# Designing a nanobody against dodecin

The target was dodecin: MSNHTYRVTEIFGTSPDGVDQAIRNGISRASRTLRNLDWFEVTQVRGQITDGEIAHWQVGLKVGFRLEDAD

The starting binder was a 124-residue nanobody: QVQLQESGGGLVQAGGSLKLSCTASGLVELLLIMGWFRQIARKKREFVASIATRDGTTNYLDSVKGRFIISRDDAKNTLYLQMNSLKPEDTAVYYCAADTVYIAGVVLDDYDYWGQGTQVTVSS

The two are predicted to dock like this:
């Protein structure tokens, strides 16, 4: 039986193109720096309103990634 | 789109001080982090300092802690780097950088937006 240790970190992403794009931006960037990203949980969705319109989205995430074993 | 422009570089004697500025324009509301990097010719860029736009959390390269201070003026969309007690090894091209992603506890070096750089030369 294999046991894995996970770390959780907070990631924020922004996009003018919607909540899903803001999430994708955050995950894509985290994947370049952190290995073994397994899951995410949305913790915040915020939008900036300008002149009655949504100007952009800011999304906060918790991201879980599996720690690699050291030799 | 975000554009970054650095200024304030120059020649300074060892032990001296210099303040760099970086003005951000365009869709600056998308930025979640801003920072300074430096590059000696033919070497990889080196992280120097960063500041998160949400809460002002800062991070510094260990070798500049206590000597360099990053700060931001929200009203002017301007990032600053106050460099004190300068040493010849601080000589480099300094780049302003910014990104639309912030990862807590992680120093990113792959930002999406970069300035053109400003030369800082520290003479002995």
């Amino acid at each position: 039986m294999s046991n894995h240790t996970y770390r959780v970190t907070e990631i924020f992403g922004t996009s003018p193109d919607g909540v899903d794009q803001a999430i994708r931006n955050g995950i894509s960037r985290a994947s370049r720096t952190l290995r073994n990203l397994d899951w995410f949980e949305v913790t915040q969705v915020r939008g900036q309103i300008t002149d009655g319109e949504i100007a952009h989205w800011q999304v906060g995430l918790k991201v879980g990634f599996r720690l690699e074993d050291a030799d | 789109q975000v554009q970054l422009q650095e200024s304030g570089g120059g020649l300074v004697q060892a032990g001296g001080s210099l303040k760099l500025s970086c003005t951000a324009s365009g869709l600056v509301e998308l930025l979640l982090i801003m920072g300074w990097f430096r590059q000696i010719a033919r070497k990889k860029r080196e992280f120097v300092a960063s500041i998160a736009t949400r809460d002002g959390t800062t991070n510094y390269l260990d070798s500049v802690k206590g000597r360099f201070i990053i700060s931001r003026d929200d009203a002017k969309n301007t990032l600053y780097l106050q460099m004190n007690s300068l040493k010849p090894e601080d000589t480099a091209v300094y780049y302003c950088a910014a990104d639309t992603v912030y990862i807590a506890g992680v120093v990113l070096d792959d930002y999406d937006y970069w300035g053109q750089g400003t030369q800082v030369t520290v003479s002995s």

The site on dodecin combined a sheet and a helix. The strands supplied Thr9 through Ser15, Gln44, Arg46, His56 and Gln58, with Pro16 in an adjoining loop. The helix supplied Asn25, Gly26, Arg29, Ala30, Arg32 and Thr33, followed by loop residue Leu34.

Residues are numbered sequentially along each chain, rather than by an antibody scheme. Each candidate edited the binder and was compared with the best design so far. All structures and binding outcomes were computational estimates, and none was measured.

## CDR3 along the strand and helix

The first candidate, Tyr102→Glu in CDR3, left predicted binding about the same and was not kept. Tyrosine had rested against target Phe12 and formed a backbone hydrogen bond with it. Glutamate preserved only that bond, suggesting that the ring was dispensable.

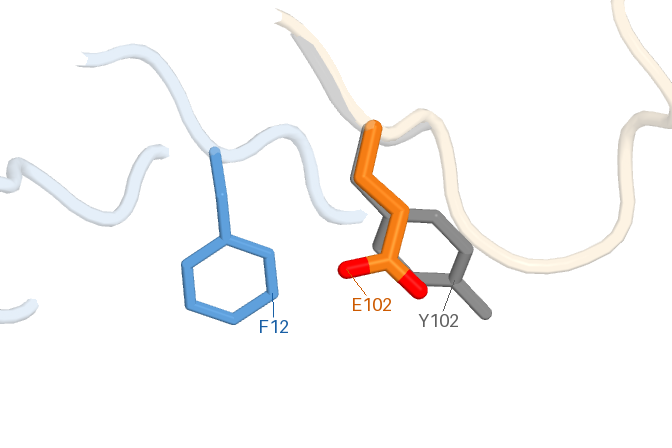
Tyr102→Glu beside target Phe12, with the old side chain gray, the new one orange and target residues blue. In every panel, a dashed line is a polar contact in that particular model; the text follows the consensus of the predictions, so the two can differ.

Asp110→Trp also made no appreciable difference to predicted binding and was set aside. Aspartate had formed a backbone hydrogen bond to target Arg29 and a salt bridge with Arg32. Tryptophan instead lay against Arg32, while binder Leu30 gained contact with target Thr14, so packing may have offset the lost polar interactions.

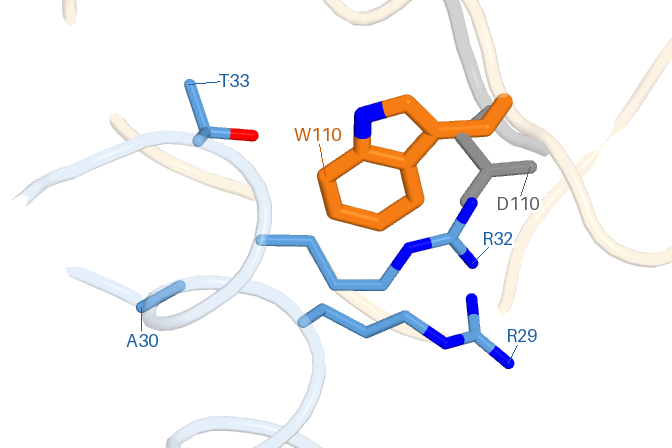
Asp110→Trp with target Arg29, Ala30, Arg32 and Thr33.

Glu29→Arg in CDR1, together with Ile103→Val in CDR3, was predicted to bind worse. Glutamate had touched target His56, and isoleucine had fitted against target Ile11 and Ala30. The candidate could not be placed reliably, and the effects of charge reversal and a smaller hydrophobic side chain could not be separated.

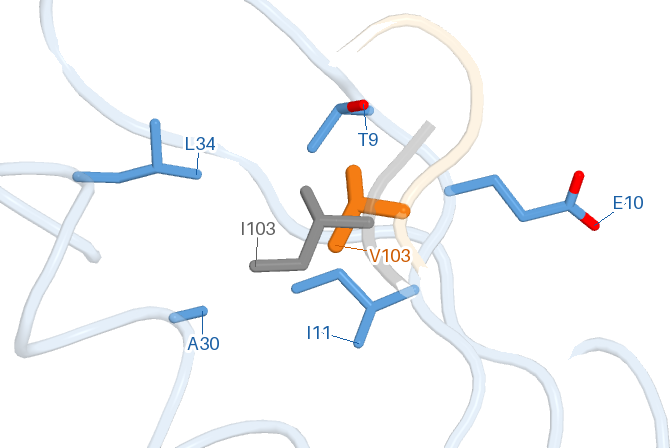
Ile103→Val, overlaid on the earlier pose, with target Thr9, Glu10, Ile11, Ala30 and Leu34.

With Thr100→Glu, predicted binding was essentially unchanged, and threonine stayed. Both residues bonded to target Thr14 through their backbone, which probably explained the tolerance. Elsewhere, binder Ala104 lost its packing against target Glu10.

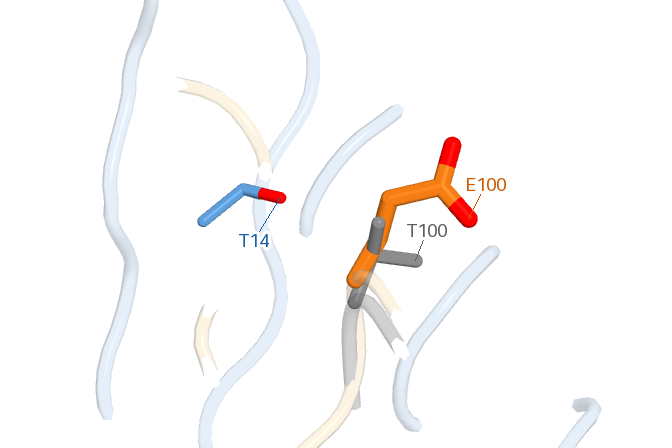
Thr100→Glu beside target Thr14.

Tyr102→Trp was predicted to bind better and became the best design so far. Tryptophan retained the backbone bond and side-chain contact with target Phe12, and also reached target Glu10. Although a ring had seemed optional here, a larger one may have buried extra surface.

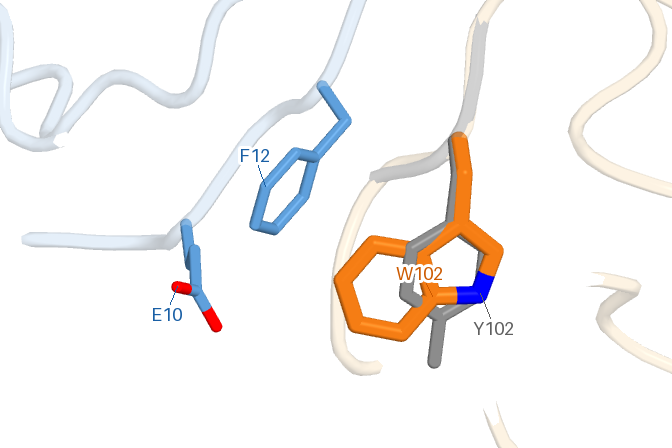
Tyr102→Trp with target Glu10 and Phe12.

## Around target Phe12, Glu10 and Arg29

In CDR1, Leu32→Ile worsened predicted binding. Leucine had lain across target Phe12, Gly13 and Thr14, whereas the candidate had no dependable binding arrangement. Isoleucine is equally large but branches closer to the backbone, a shape that may have suited this flat patch poorly.

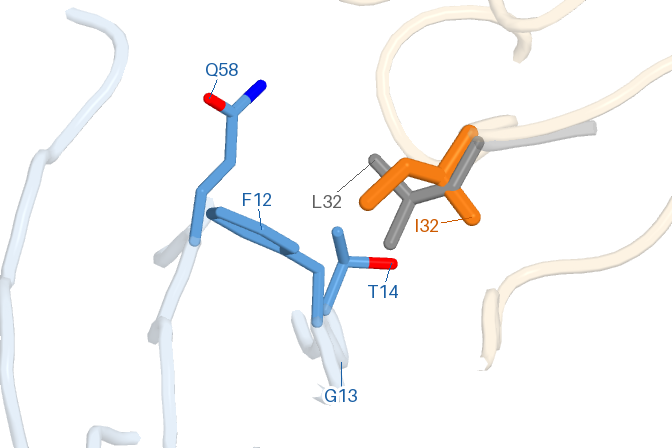
Leu32→Ile with target Phe12, Gly13, Thr14 and Gln58.

Asp112→Phe in CDR3 was predicted to bind far worse. Aspartate had formed a salt bridge with target Arg29, which phenylalanine cannot do. The modelled complex became uncertain, suggesting that this charge pair helped anchor the loop.

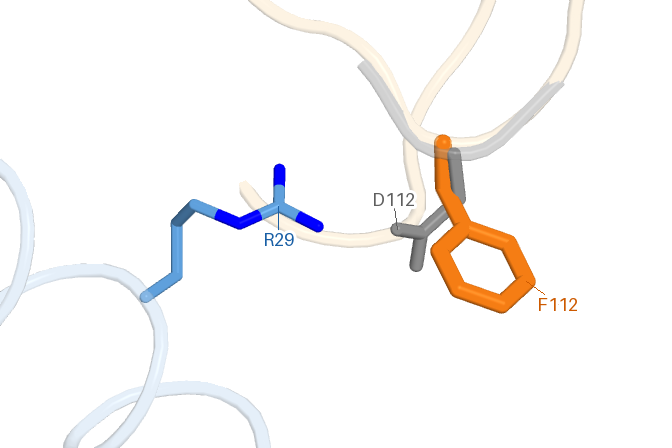
Asp112→Phe, overlaid on the earlier pose, beside target Arg29.

Predicted binding held steady with Ala104→Lys, which was not adopted. Like alanine, lysine made backbone hydrogen bonds to target Thr9 and Glu10 and leaned against Glu10. No salt bridge appeared, despite the opposite charges.

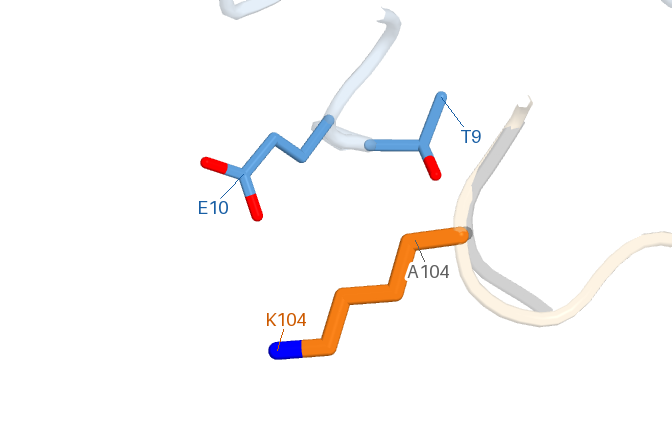
Ala104→Lys with target Thr9 and Glu10.

Leu108→Tyr improved predicted binding and was carried forward alongside Trp102. Both side chains rested against target Arg29, so the contacts alone did not explain the gain. An aromatic ring can, however, offer arginine a broad face and a cation–π interaction.

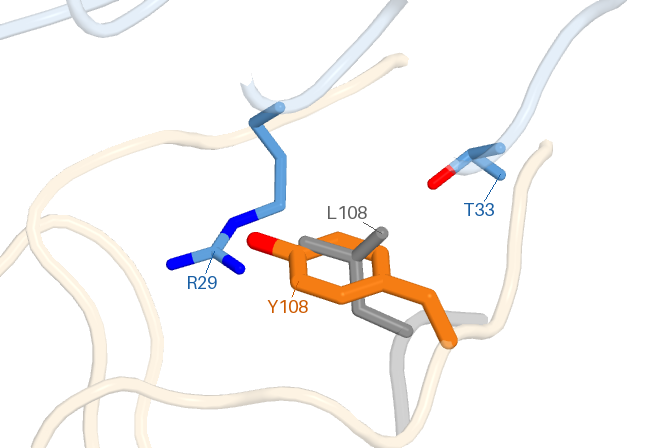
Leu108→Tyr with target Arg29 and Thr33.

## CDR1 and CDR2 on the sheet, CDR3 alongside

Combining Glu29→Thr with Tyr108→Glu gave far worse predicted binding. The original residues had contacted target His56 and Arg29, respectively, but no trustworthy arrangement emerged for the candidate. Either edit could have been responsible, and putting an acid near the arginine was evidently no guarantee of a gain.

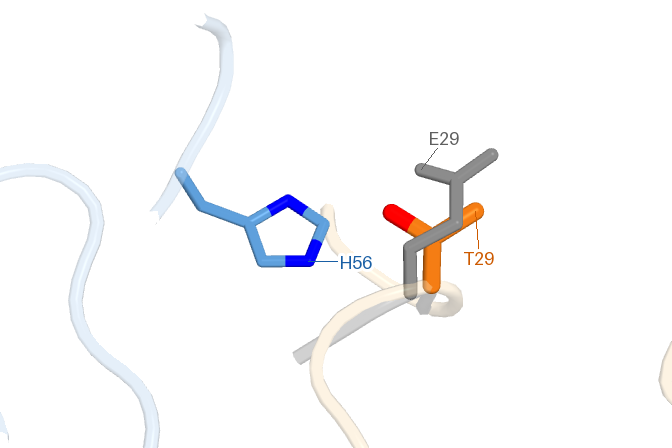
Glu29→Thr, overlaid on the earlier pose, beside target His56.

Arg54→Leu in CDR2, paired with Thr100→Ser, was predicted to bind worse. Leucine kept arginine's contact with target Phe12 and removed a positive charge near target Arg46, but lost the hydrogen bond to target Gln58. Serine preserved the backbone bonds to target Thr14. That made the lost Gln58 bond the likelier cause, though neither edit was tested alone.

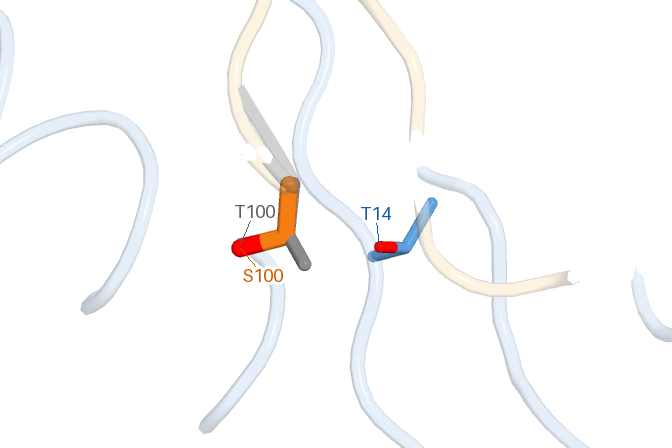
Thr100→Ser beside target Thr14.

The candidate with Leu30→Ile and Tyr108→Val also fared worse in the predictions. Isoleucine kept the backbone bond to target Thr14 and contact with His56, but no longer reached Ser15 or Pro16. Valine still touched target Arg29, with a smaller surface. Binder Leu27 newly met target Pro16, and binder Glu29 gained a backbone bond to target His56, apparently without making up the difference.

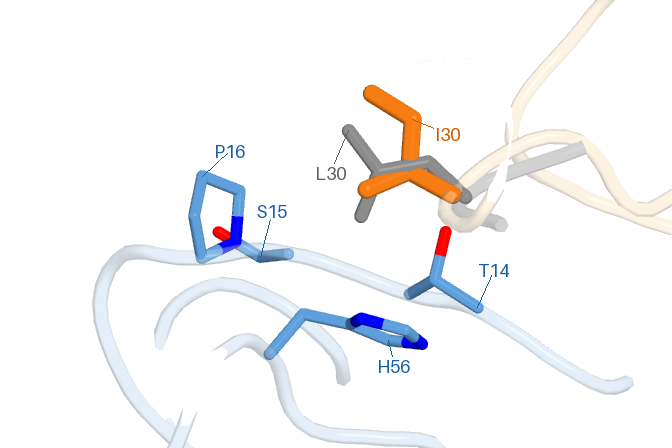
Leu30→Ile with target Thr14, Ser15, Pro16 and His56.

## Between the strand and the helix

For Ile103→Tyr, predicted binding was far worse. Isoleucine had nestled among target Ile11, Arg29 and Ala30, where strand and helix meet. The candidate's placement was unreliable, perhaps because a long, rigid ring with a polar tip could not fit that space.

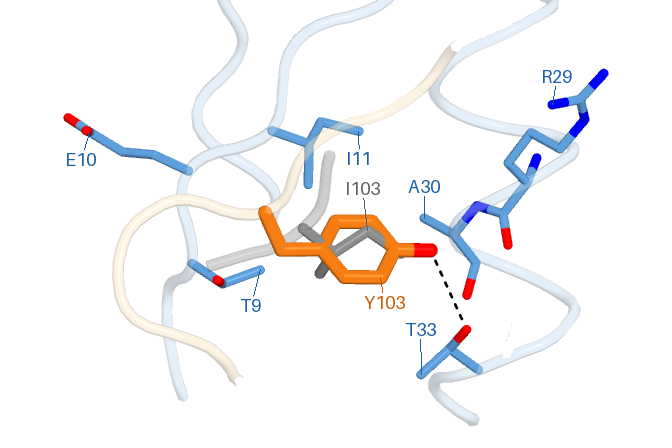
Ile103→Tyr with target Thr9, Glu10, Ile11, Arg29, Ala30 and Thr33.

Asp110→Pro was predicted to bind worse. By now aspartate formed salt bridges with target Arg29 and Arg32, besides its packing and backbone bond with Arg29. Proline merely rested against Arg32. Binder Tyr108 lost contact with target Arg29, while binder Asp109 gained a hydrogen bond to target Thr33. Since tryptophan had been tolerated earlier, proline's constrained backbone may have mattered more than the missing charge.

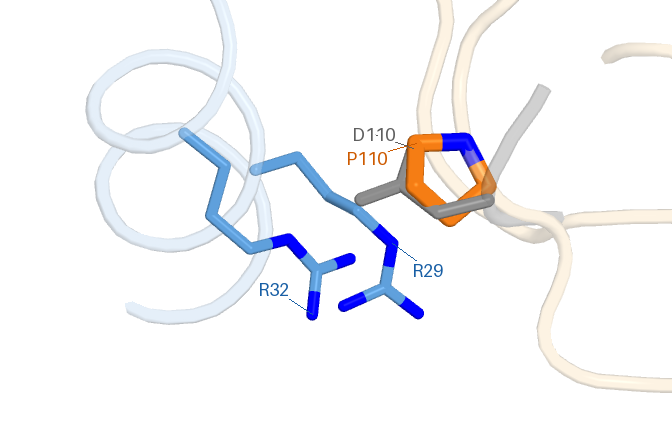
Asp110→Pro with target Arg29 and Arg32.

Thr100→His produced no clear change in predicted binding and was dropped. Histidine kept the backbone bonds to target Thr14 and added contact with target Asn25, without an evident benefit.

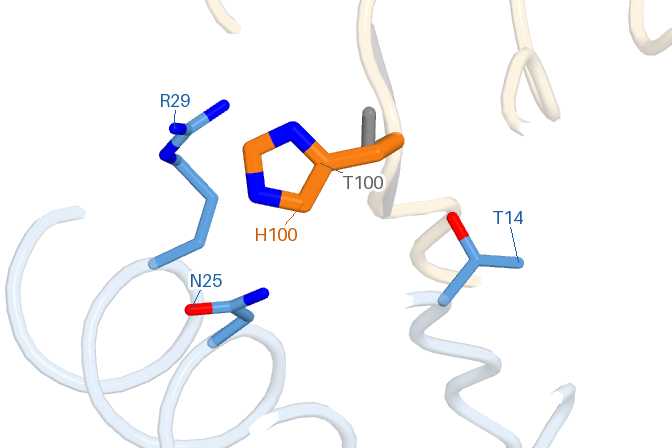
Thr100→His with target Thr14, Asn25 and Arg29.

Together, Thr100→Lys and Ala104→Val were predicted to bind better, and both were kept. Lysine preserved the backbone bonds to target Thr14. Valine retained alanine's interactions with target Thr9 and Glu10 and also reached Phe12. Binder Ile103 gained contact with target Thr33, while binder Trp102 lost its contact with target Glu10. Valine's hydrophobic surface and preference for strands offered a plausible explanation, but its contribution was not isolated.

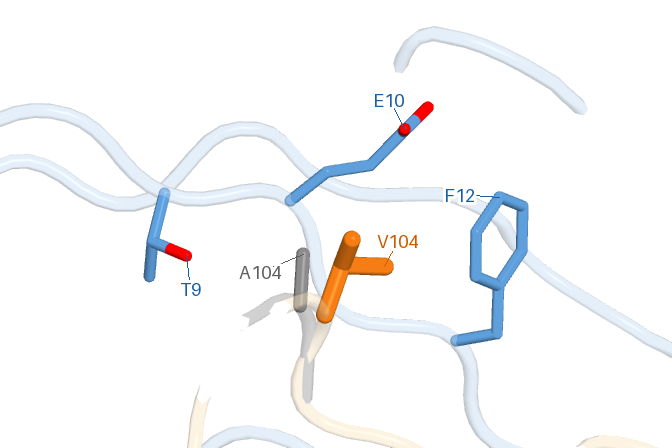
Ala104→Val with target Thr9, Glu10 and Phe12.

## The sheet face and the rim

Predicted binding worsened with Leu32→Val plus Asp112→Tyr. Where leucine had covered target Phe12 through Thr14, valine only grazed Phe12 and Thr14. Tyrosine replaced the salt bridge to target Arg29 with a glancing contact. Both losses agreed with the earlier single edits at these positions, although their shares were unknown.

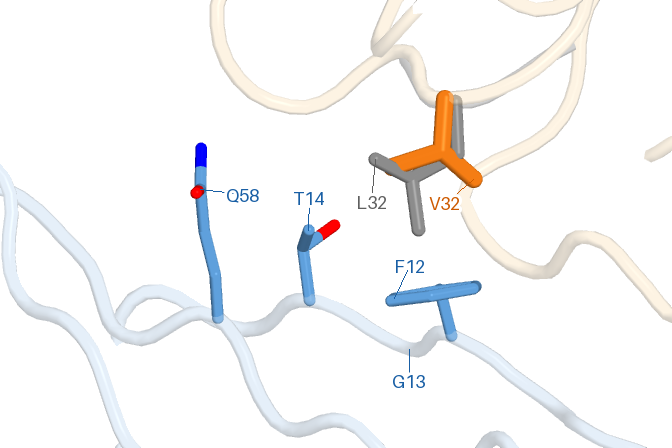
Leu32→Val with target Phe12, Gly13, Thr14 and Gln58.

Gly56→Asp in CDR2 and Tyr111→Lys in CDR3 jointly gave better predicted binding and were retained. Binder position 56 had no persistent target contact before or after, and both residues at 111 only brushed target Arg29. The contacts did not explain this improvement.

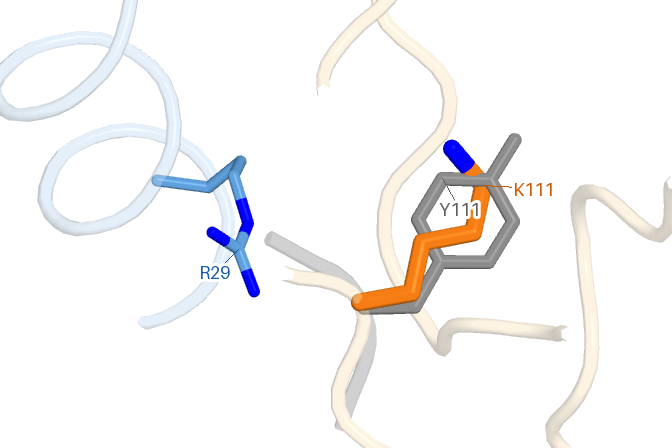
Tyr111→Lys beside target Arg29.

## What the predictions favor on dodecin

That last candidate was the best overall, carrying Gly56→Asp, Thr100→Lys, Tyr102→Trp, Ala104→Val, Leu108→Tyr and Tyr111→Lys. It was predicted to bind far better than the start, with a confidently modelled interface.

Its sequence was: QVQLQESGGGLVQAGGSLKLSCTASGLVELLLIMGWFRQIARKKREFVASIATRDDTTNYLDSVKGRFIISRDDAKNTLYLQMNSLKPEDTAVYYCAADKVWIVGVVYDDKDYWGQGTQVTVSS

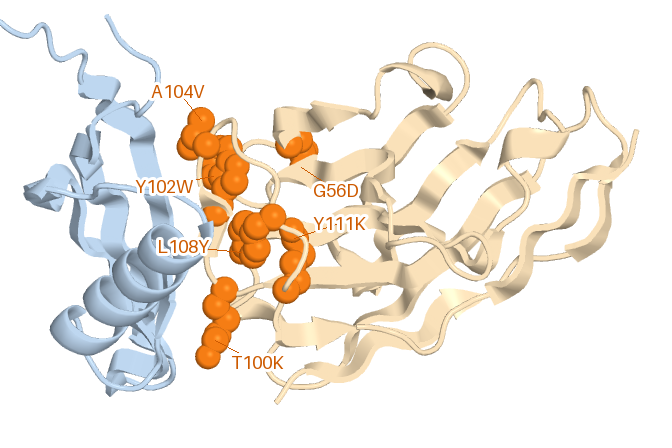
The final complex, with dodecin pale blue, the binder pale orange and side chains that differ from the start as orange spheres.

The predictions favored a CDR3 whose backbone paired with the target strand, joining binder positions 100, 102 and 104 to target Thr14, Phe12 and Glu10. These positions tolerated varied side chains. Tryptophan was preferred at 102, while Lys100 and Val104 were supported only as a pair. Binder Ile103 suited the space between strand and helix, where the predictions argued strongly against tyrosine.

On the helix, target Arg29 was the hub, meeting binder Asp99, Val101, Tyr108, Asp110 and Asp112. The predictions favored tyrosine at 108 and an acid at 112, where aromatic replacements were best avoided. Position 110 accepted aspartate or tryptophan, but proline was disfavored.

On the sheet, the predictions favored binder Leu32 over residues that branch close to the backbone. Evidence for keeping binder Glu29, Leu30 and the hydrogen-bonding Arg54 was weaker because it came only from combined edits, as did the support for Asp56 and Lys111. Overall, the favored binder preserved the backbone pairing, fitted hydrophobic side chains closely to the strand, and met target Arg29 with both negative charge and an aromatic ring.